Student: The target is an SH3b domain-containing protein from Thiodictyon, possibly just one domain of it: MKAIIMASLLVLTASAATYAGDDVCFGRVTGISDRYNPAKGSGFLALRAGPTPSATQLGELFQGDRVVVLKRRGGWLNIIADNQQQGWVSSKYISSSCK

The starting minibinder is: DKVEKILKFLKKLEKILSKKSPEEKAEILDKYLKKGAEEEEDESLKNIFKYMLKFFYKQVAKVKDEEDQELLFRAIIKIFTMKVIEEYKKEKKQ

Here is the predicted structure of the unmutated complex.
Amino acid sequence: MKAIIMASLLVLTASAATYAGDDVCFGRVTGISDRYNPAKGSGFLALRAGPTPSATQLGELFQGDRVVVLKRRGGWLNIIADNQQQGWVSSKYISSSCK
Amino acid sequence: DKVEKILKFLKKLEKILSKKSPEEKAEILDKYLKKGAEEEEDESLKNIFKYMLKFFYKQVAKVKDEEDQELLFRAIIKIFTMKVIEEYKKEKKQ
Repeated sequence: MKAIIMASLLVLTASAATYAGDDVCFGRVTGISDRYNPAKGSGFLALRAGPTPSATQLGELFQGDRVVVLKRRGGWLNIIADNQQQGWVSSKYISSSCK
Repeated sequence: DKVEKILKFLKKLEKILSKKSPEEKAEILDKYLKKGAEEEEDESLKNIFKYMLKFFYKQVAKVKDEEDQELLFRAIIKIFTMKVIEEYKKEKKQ
């Protein structure tokens, strides 16, 4: 009885340490002009396929849009937007609770 | 491939969760993830279910804001999918 309980606790703690991934956190798009002008590249935050400015643009996010933040890579955040689009955005334009 | 089996499971689960309230989603996720974590015979698959279950409980305990909870549950399957794929890529590199 005691040996089974201790083995279970040991396995549980080891599994917890090994498989505890990065927490998600939440954010909002900030610092984006309310005036949409895609010809000037203003009024939206580009959602990109990778964490670089040269990565293919997959979509646009707008001031106040909410995001789930999955991961940081340098100055870029991997996010899921409220409409379920997924990609990378510049962290400069996300206000978040991430630490 | 164990990762492919999990990804198929997640697609099925996404359909089951469609149009459910956050409370209903939480009950369904607890049921299915716990079943996999306790009953799955393949140890590698069982460990993936344990990972997802632990991650799910951790987020539910940490996320207190109602709007954040709503966003979490709407995105929960995509979050699981991304986490599983990223773990697979790490293992493949090694």

Where do they meet?

Tutor: Binder helix 4 lies against the target's strands, around F26, V68 and I80, with salt bridges to R66 and D82. Helix 3 meets the target loop carrying D23 and V24. All structures and binding outcomes here are computed predictions, not assay results. Each step is compared with the reference, the best design so far.

Student: What happens with K54F and L72V?

Tutor: The predicted effect is strongly negative, with no reliable pose. K54 in helix 3 has no lasting target contact, while L72 in helix 4 rests on target F26. Valine may be too short there, but either swap could be responsible.

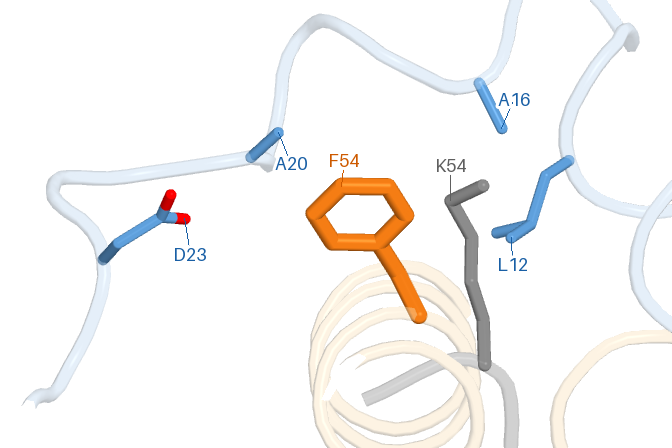
K54F near target L12, A16, A20 and D23, with the old side chain gray, the new one orange and target residues blue. Each close-up shows one of several predicted models, with close polar atoms joined by dashes; a bond that most other predictions lack is treated as absent in the text.

Student: And L72Y alone?

Tutor: It is predicted to bind worse. Tyrosine still touches target F26, so contacts don't explain the loss; its bulk or hydroxyl may fit less well.

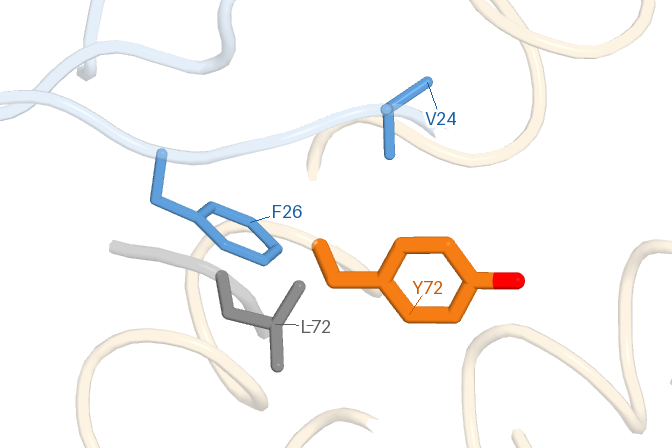
L72Y beside target V24 and F26.

Student: What about Q59E, K62Q and K83H?

Tutor: That ranks far worse, and its placement is uncertain. In the reference, Q59 hydrogen-bonds to target D23, K62 forms a salt bridge with it, and K83 bonds to the target's D22 backbone. Adding negative charge and removing positive charge probably suits this acidic loop badly.

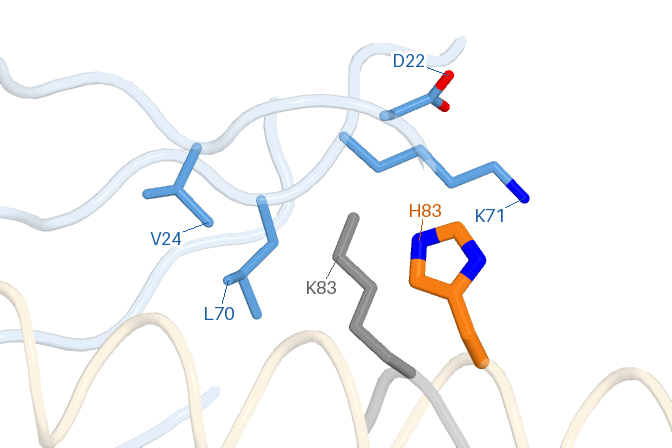
K83H overlaid on the reference pose, near target D22, V24, L70 and K71.

Student: How do K78E, M82H and E86D fare?

Tutor: They give a poorer predicted binder, without a dependable pose. On helix 4, K78 lies against target Q84, M82 covers target L70, and E86 only grazes target K71. Histidine may be a poor partner for leucine, though no swap is isolated.

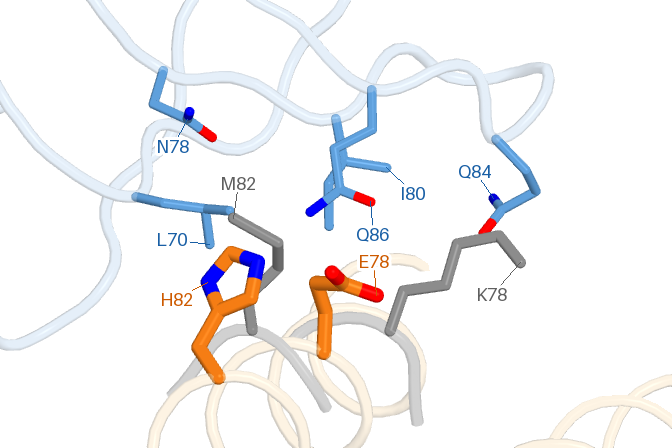
K78E and M82H overlaid on the reference pose, near target L70, I80, Q84 and Q86.

Student: What does K62R do?

Tutor: It is predicted to bind better and becomes the reference. At the end of helix 3, arginine keeps the salt bridge to target D23 and adds a hydrogen bond to the target's V24 backbone. Its broad guanidinium group can plausibly serve both partners, outweighing binder L71's lost contact with target V67 and V68.

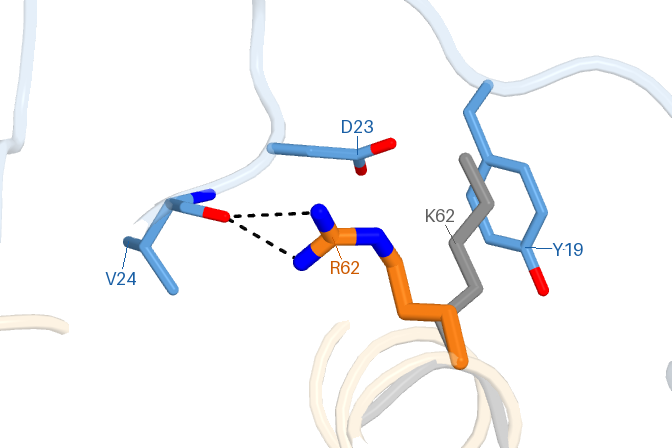
K62R with target Y19, D23 and V24, the old binder overlaid on the new pose.

Student: What about A26Y, V63L and R74Q?

Tutor: The predicted effect is strongly negative. Binder position 26, in helix 2, stays off the interface, and loop position 63 still touches target F26. Glutamine gives up R74's salt bridge to target D82, a plausible cost. But the pose also shifts, separating binder L72 from target F26, so blame is hard to assign.

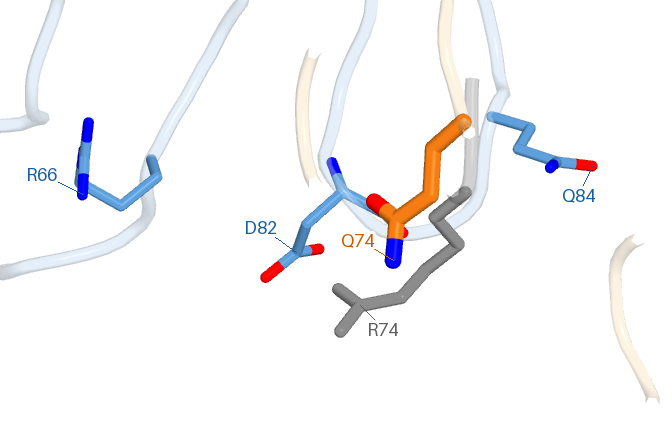
R74Q near target R66, D82 and Q84.

Student: And E27P, E67R and L71M?

Tutor: The combination ranks worse. On helix 4, methionine reaches more of the target than L71, adding V67, V68 and D82, but E67R turns a salt bridge with target R66 into a meeting of like charges. That may repel, and P27, away from the target, may strain helix 2.

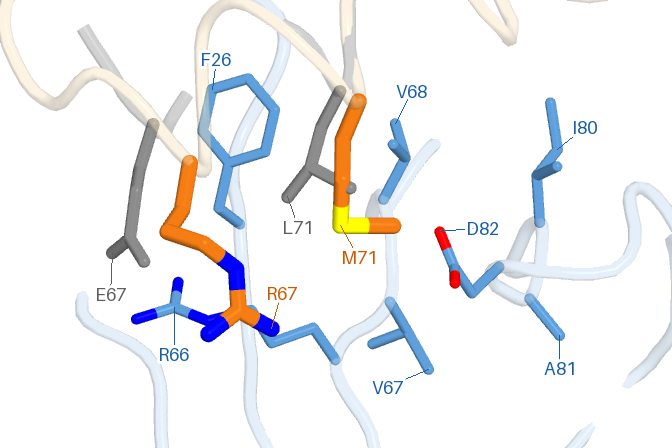
L71M and E67R against target F26, R66, V67, V68 and D82.

Student: How about A26L, R74Q and I79L?

Tutor: This is a much poorer predicted binder, with no trustworthy pose. A26 makes no steady contact, R74 pairs with target D82, and I79 nestles among target V24, V68 and L70. R74Q again accompanies a large drop, which casts suspicion on it, but reshaping position 79 could also matter.

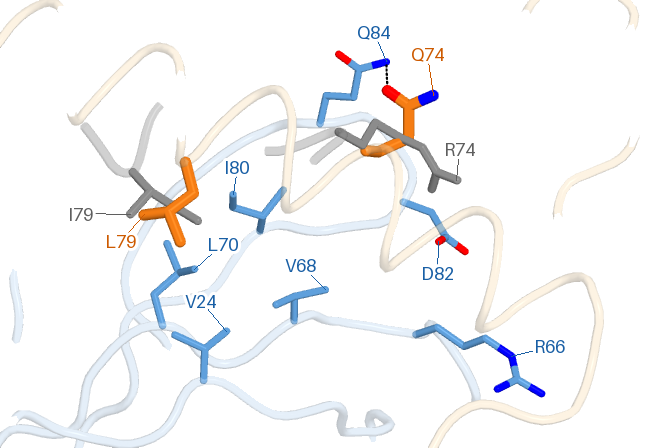
I79L and R74Q near target V24, V68, L70 and D82.

Student: What comes of K58V and E86D?

Tutor: They are predicted to be very damaging, leaving the pose unresolved. In the reference, K58 on helix 3 touches target Y19 and pairs with D23, while E86 now pairs with target K71. Valine cannot make a salt bridge, and the shorter aspartate may not reach its partner.

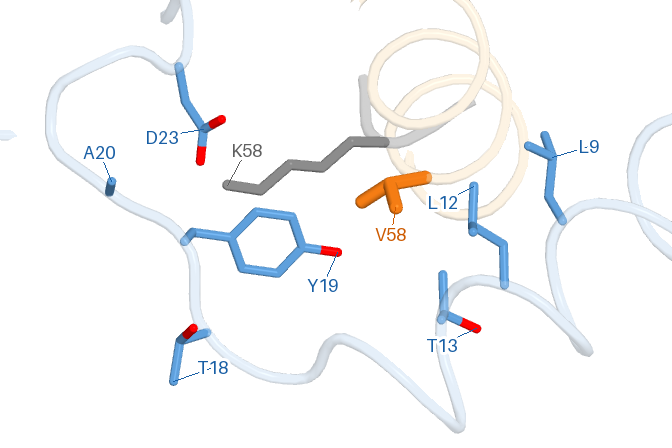
K58V overlaid on the reference pose, near target Y19, A20 and D23.

Student: And K58N with R62Y?

Tutor: The pair ranks far worse, with no convincing placement. Both salt bridges to target D23 depend on the positive charges removed here, suggesting that this aspartate needs basic partners.

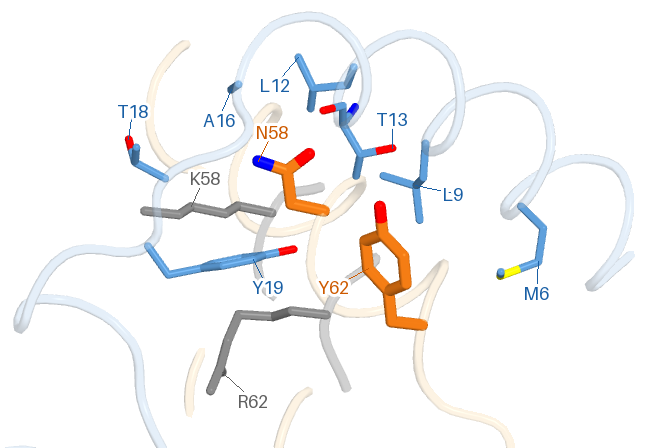
K58N and R62Y overlaid on the reference pose, near target L9, L12, T18 and Y19.

Student: What about Y57M, V60W and I79V?

Tutor: That design is predicted to bind much worse. On helix 3, Y57 loses target L9 and L12, and V60 loses L9, neither replacement finding a steady partner. The pose shifts, and the smaller V79 touches target Y19 instead of V24, V68 and L70. Losing that hydrophobic packing may contribute.

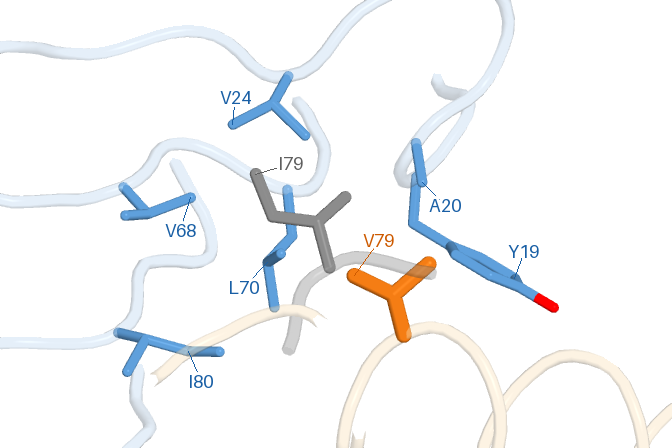
I79V with target Y19, V24, V68 and L70.

Student: How do E27A and L71N do?

Tutor: Their predicted effect is strongly negative, and no reliable pose emerges. E27 lies off the interface, whereas L71 rests on target F26 and R66. A small polar asparagine probably covers that surface poorly, though it isn't tested alone.

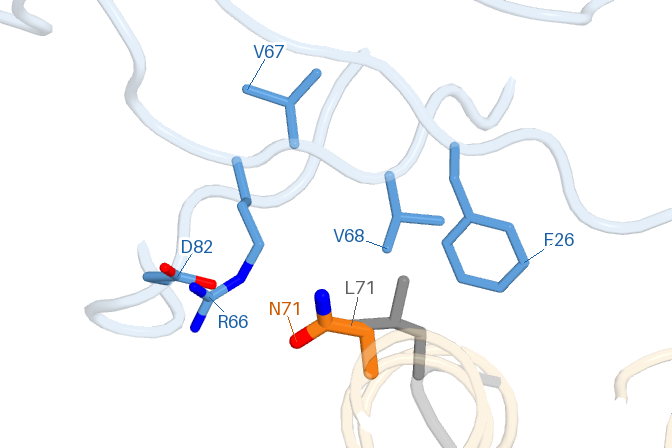
L71N near target F26, R66, V67 and V68.

Student: What about Y57R, K78V and K83E?

Tutor: Together they are predicted to be advantageous and become the reference. R57 gives up tyrosine's contacts with target L9 and L12, while V78 keeps lysine's with target I80 and Q84. The pose shifts, and position 83 on helix 4 leaves target D22 to lie along A17 to Y19, hydrogen-bonding to the T18, Y19 and A20 backbone. A carboxylate suits backbone NH groups, which may explain the gain, but credit belongs to the set. Binder Y51 and F55 also gain contacts with that loop.

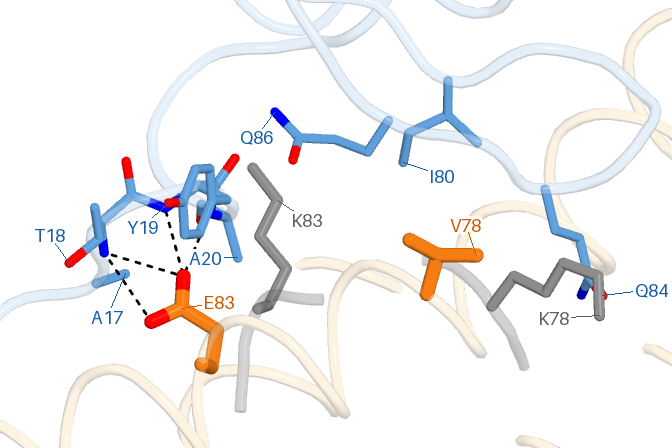
K83E and K78V with target T18, Y19, A20, I80 and Q84, the old binder overlaid on the new pose.

Student: And Y51A?

Tutor: It is predicted to be tolerated, with little change, so the reference stays. Tyrosine on helix 3 leans on target A17, while alanine only brushes A17 and A20. That contact seems dispensable.

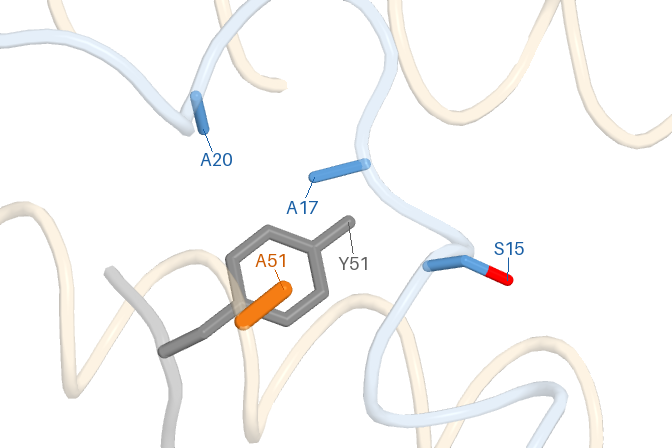
Y51A near target S15, A17 and A20.

Student: What do V63T and R74K do?

Tutor: They make a better predicted binder, and both enter the reference. Threonine, shaped like valine, still touches target F26. Lysine keeps the salt bridge to target D82 and the backbone hydrogen bond with Q84, and packs against both, although arginine's bond to the D82 backbone disappears. Binder Y51 also reaches target A16. Lysine may fit more snugly, but the swaps aren't separated.

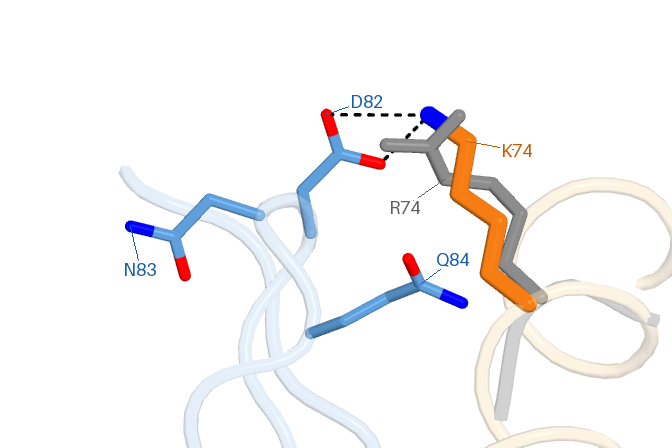
R74K beside target D82, N83 and Q84.

Student: What about E67Q?

Tutor: It ranks about the same and isn't kept. In this pose, position 67 meets target R66 through a backbone hydrogen bond, which survives the swap, so the negative charge seems unnecessary.

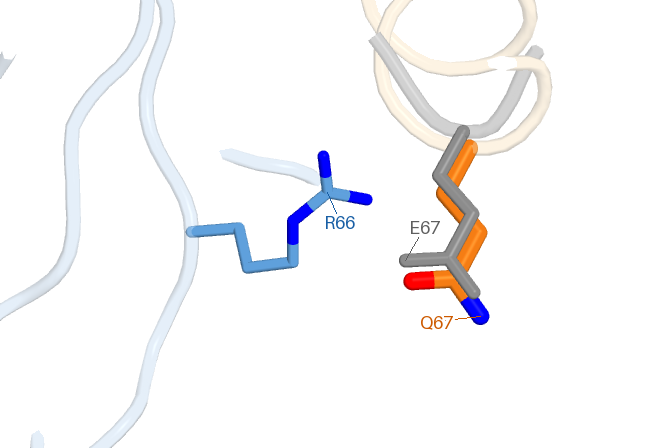
E67Q beside target R66.

Student: And L71Y?

Tutor: The predicted effect is neutral, leaving the reference unchanged. Tyrosine keeps target F26, R66 and D82 but loses V67 and V68. Its ring may cover enough surface to compensate.

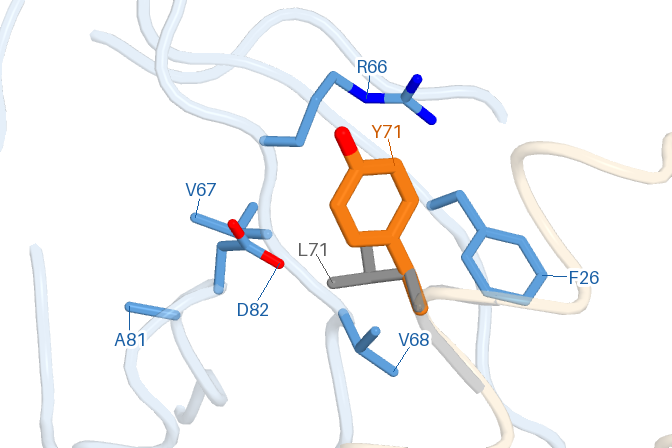
L71Y against target F26, R66, V67, V68 and D82.

Student: Which design is best overall?

Tutor: The one carrying Y57R, K62R, V63T, R74K, K78V and K83E. It is predicted to bind far better than the start, with a confidently modelled interface: DKVEKILKFLKKLEKILSKKSPEEKAEILDKYLKKGAEEEEDESLKNIFKYMLKFFRKQVARTKDEEDQELLFKAIIVIFTMEVIEEYKKEKKQ

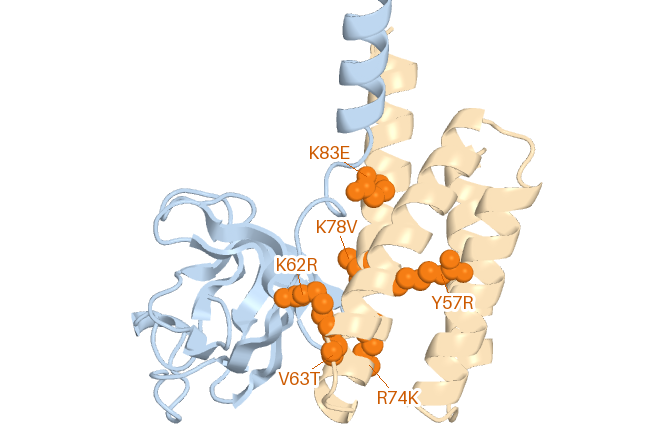
The final complex, with the target pale blue, the binder pale orange and side chains changed from the start as orange spheres.

Student: So what does this target want?

Tutor: The predictions favor positive partners for its aspartates: binder K58 and R62, beside Q59, at target D23, and binder K74 at target D82. They favor hydrophobic packing along helix 4, with L71 and L72 on target F26, and A75, V78 and I79 around target I80. Binder E83 fits the target's T18 to A20 backbone. Only arginine at 62 shows its benefit in isolation.

There is room for alanine at binder position 51, glutamine at 67 and tyrosine at 71, but the predictions disfavor tyrosine at 72. With less certainty, since these swaps come in groups, they argue against removing positive charge at 58, 62 or 74, putting arginine at 67 opposite target R66, or shrinking the hydrophobic side chains at 71, 72 and 79.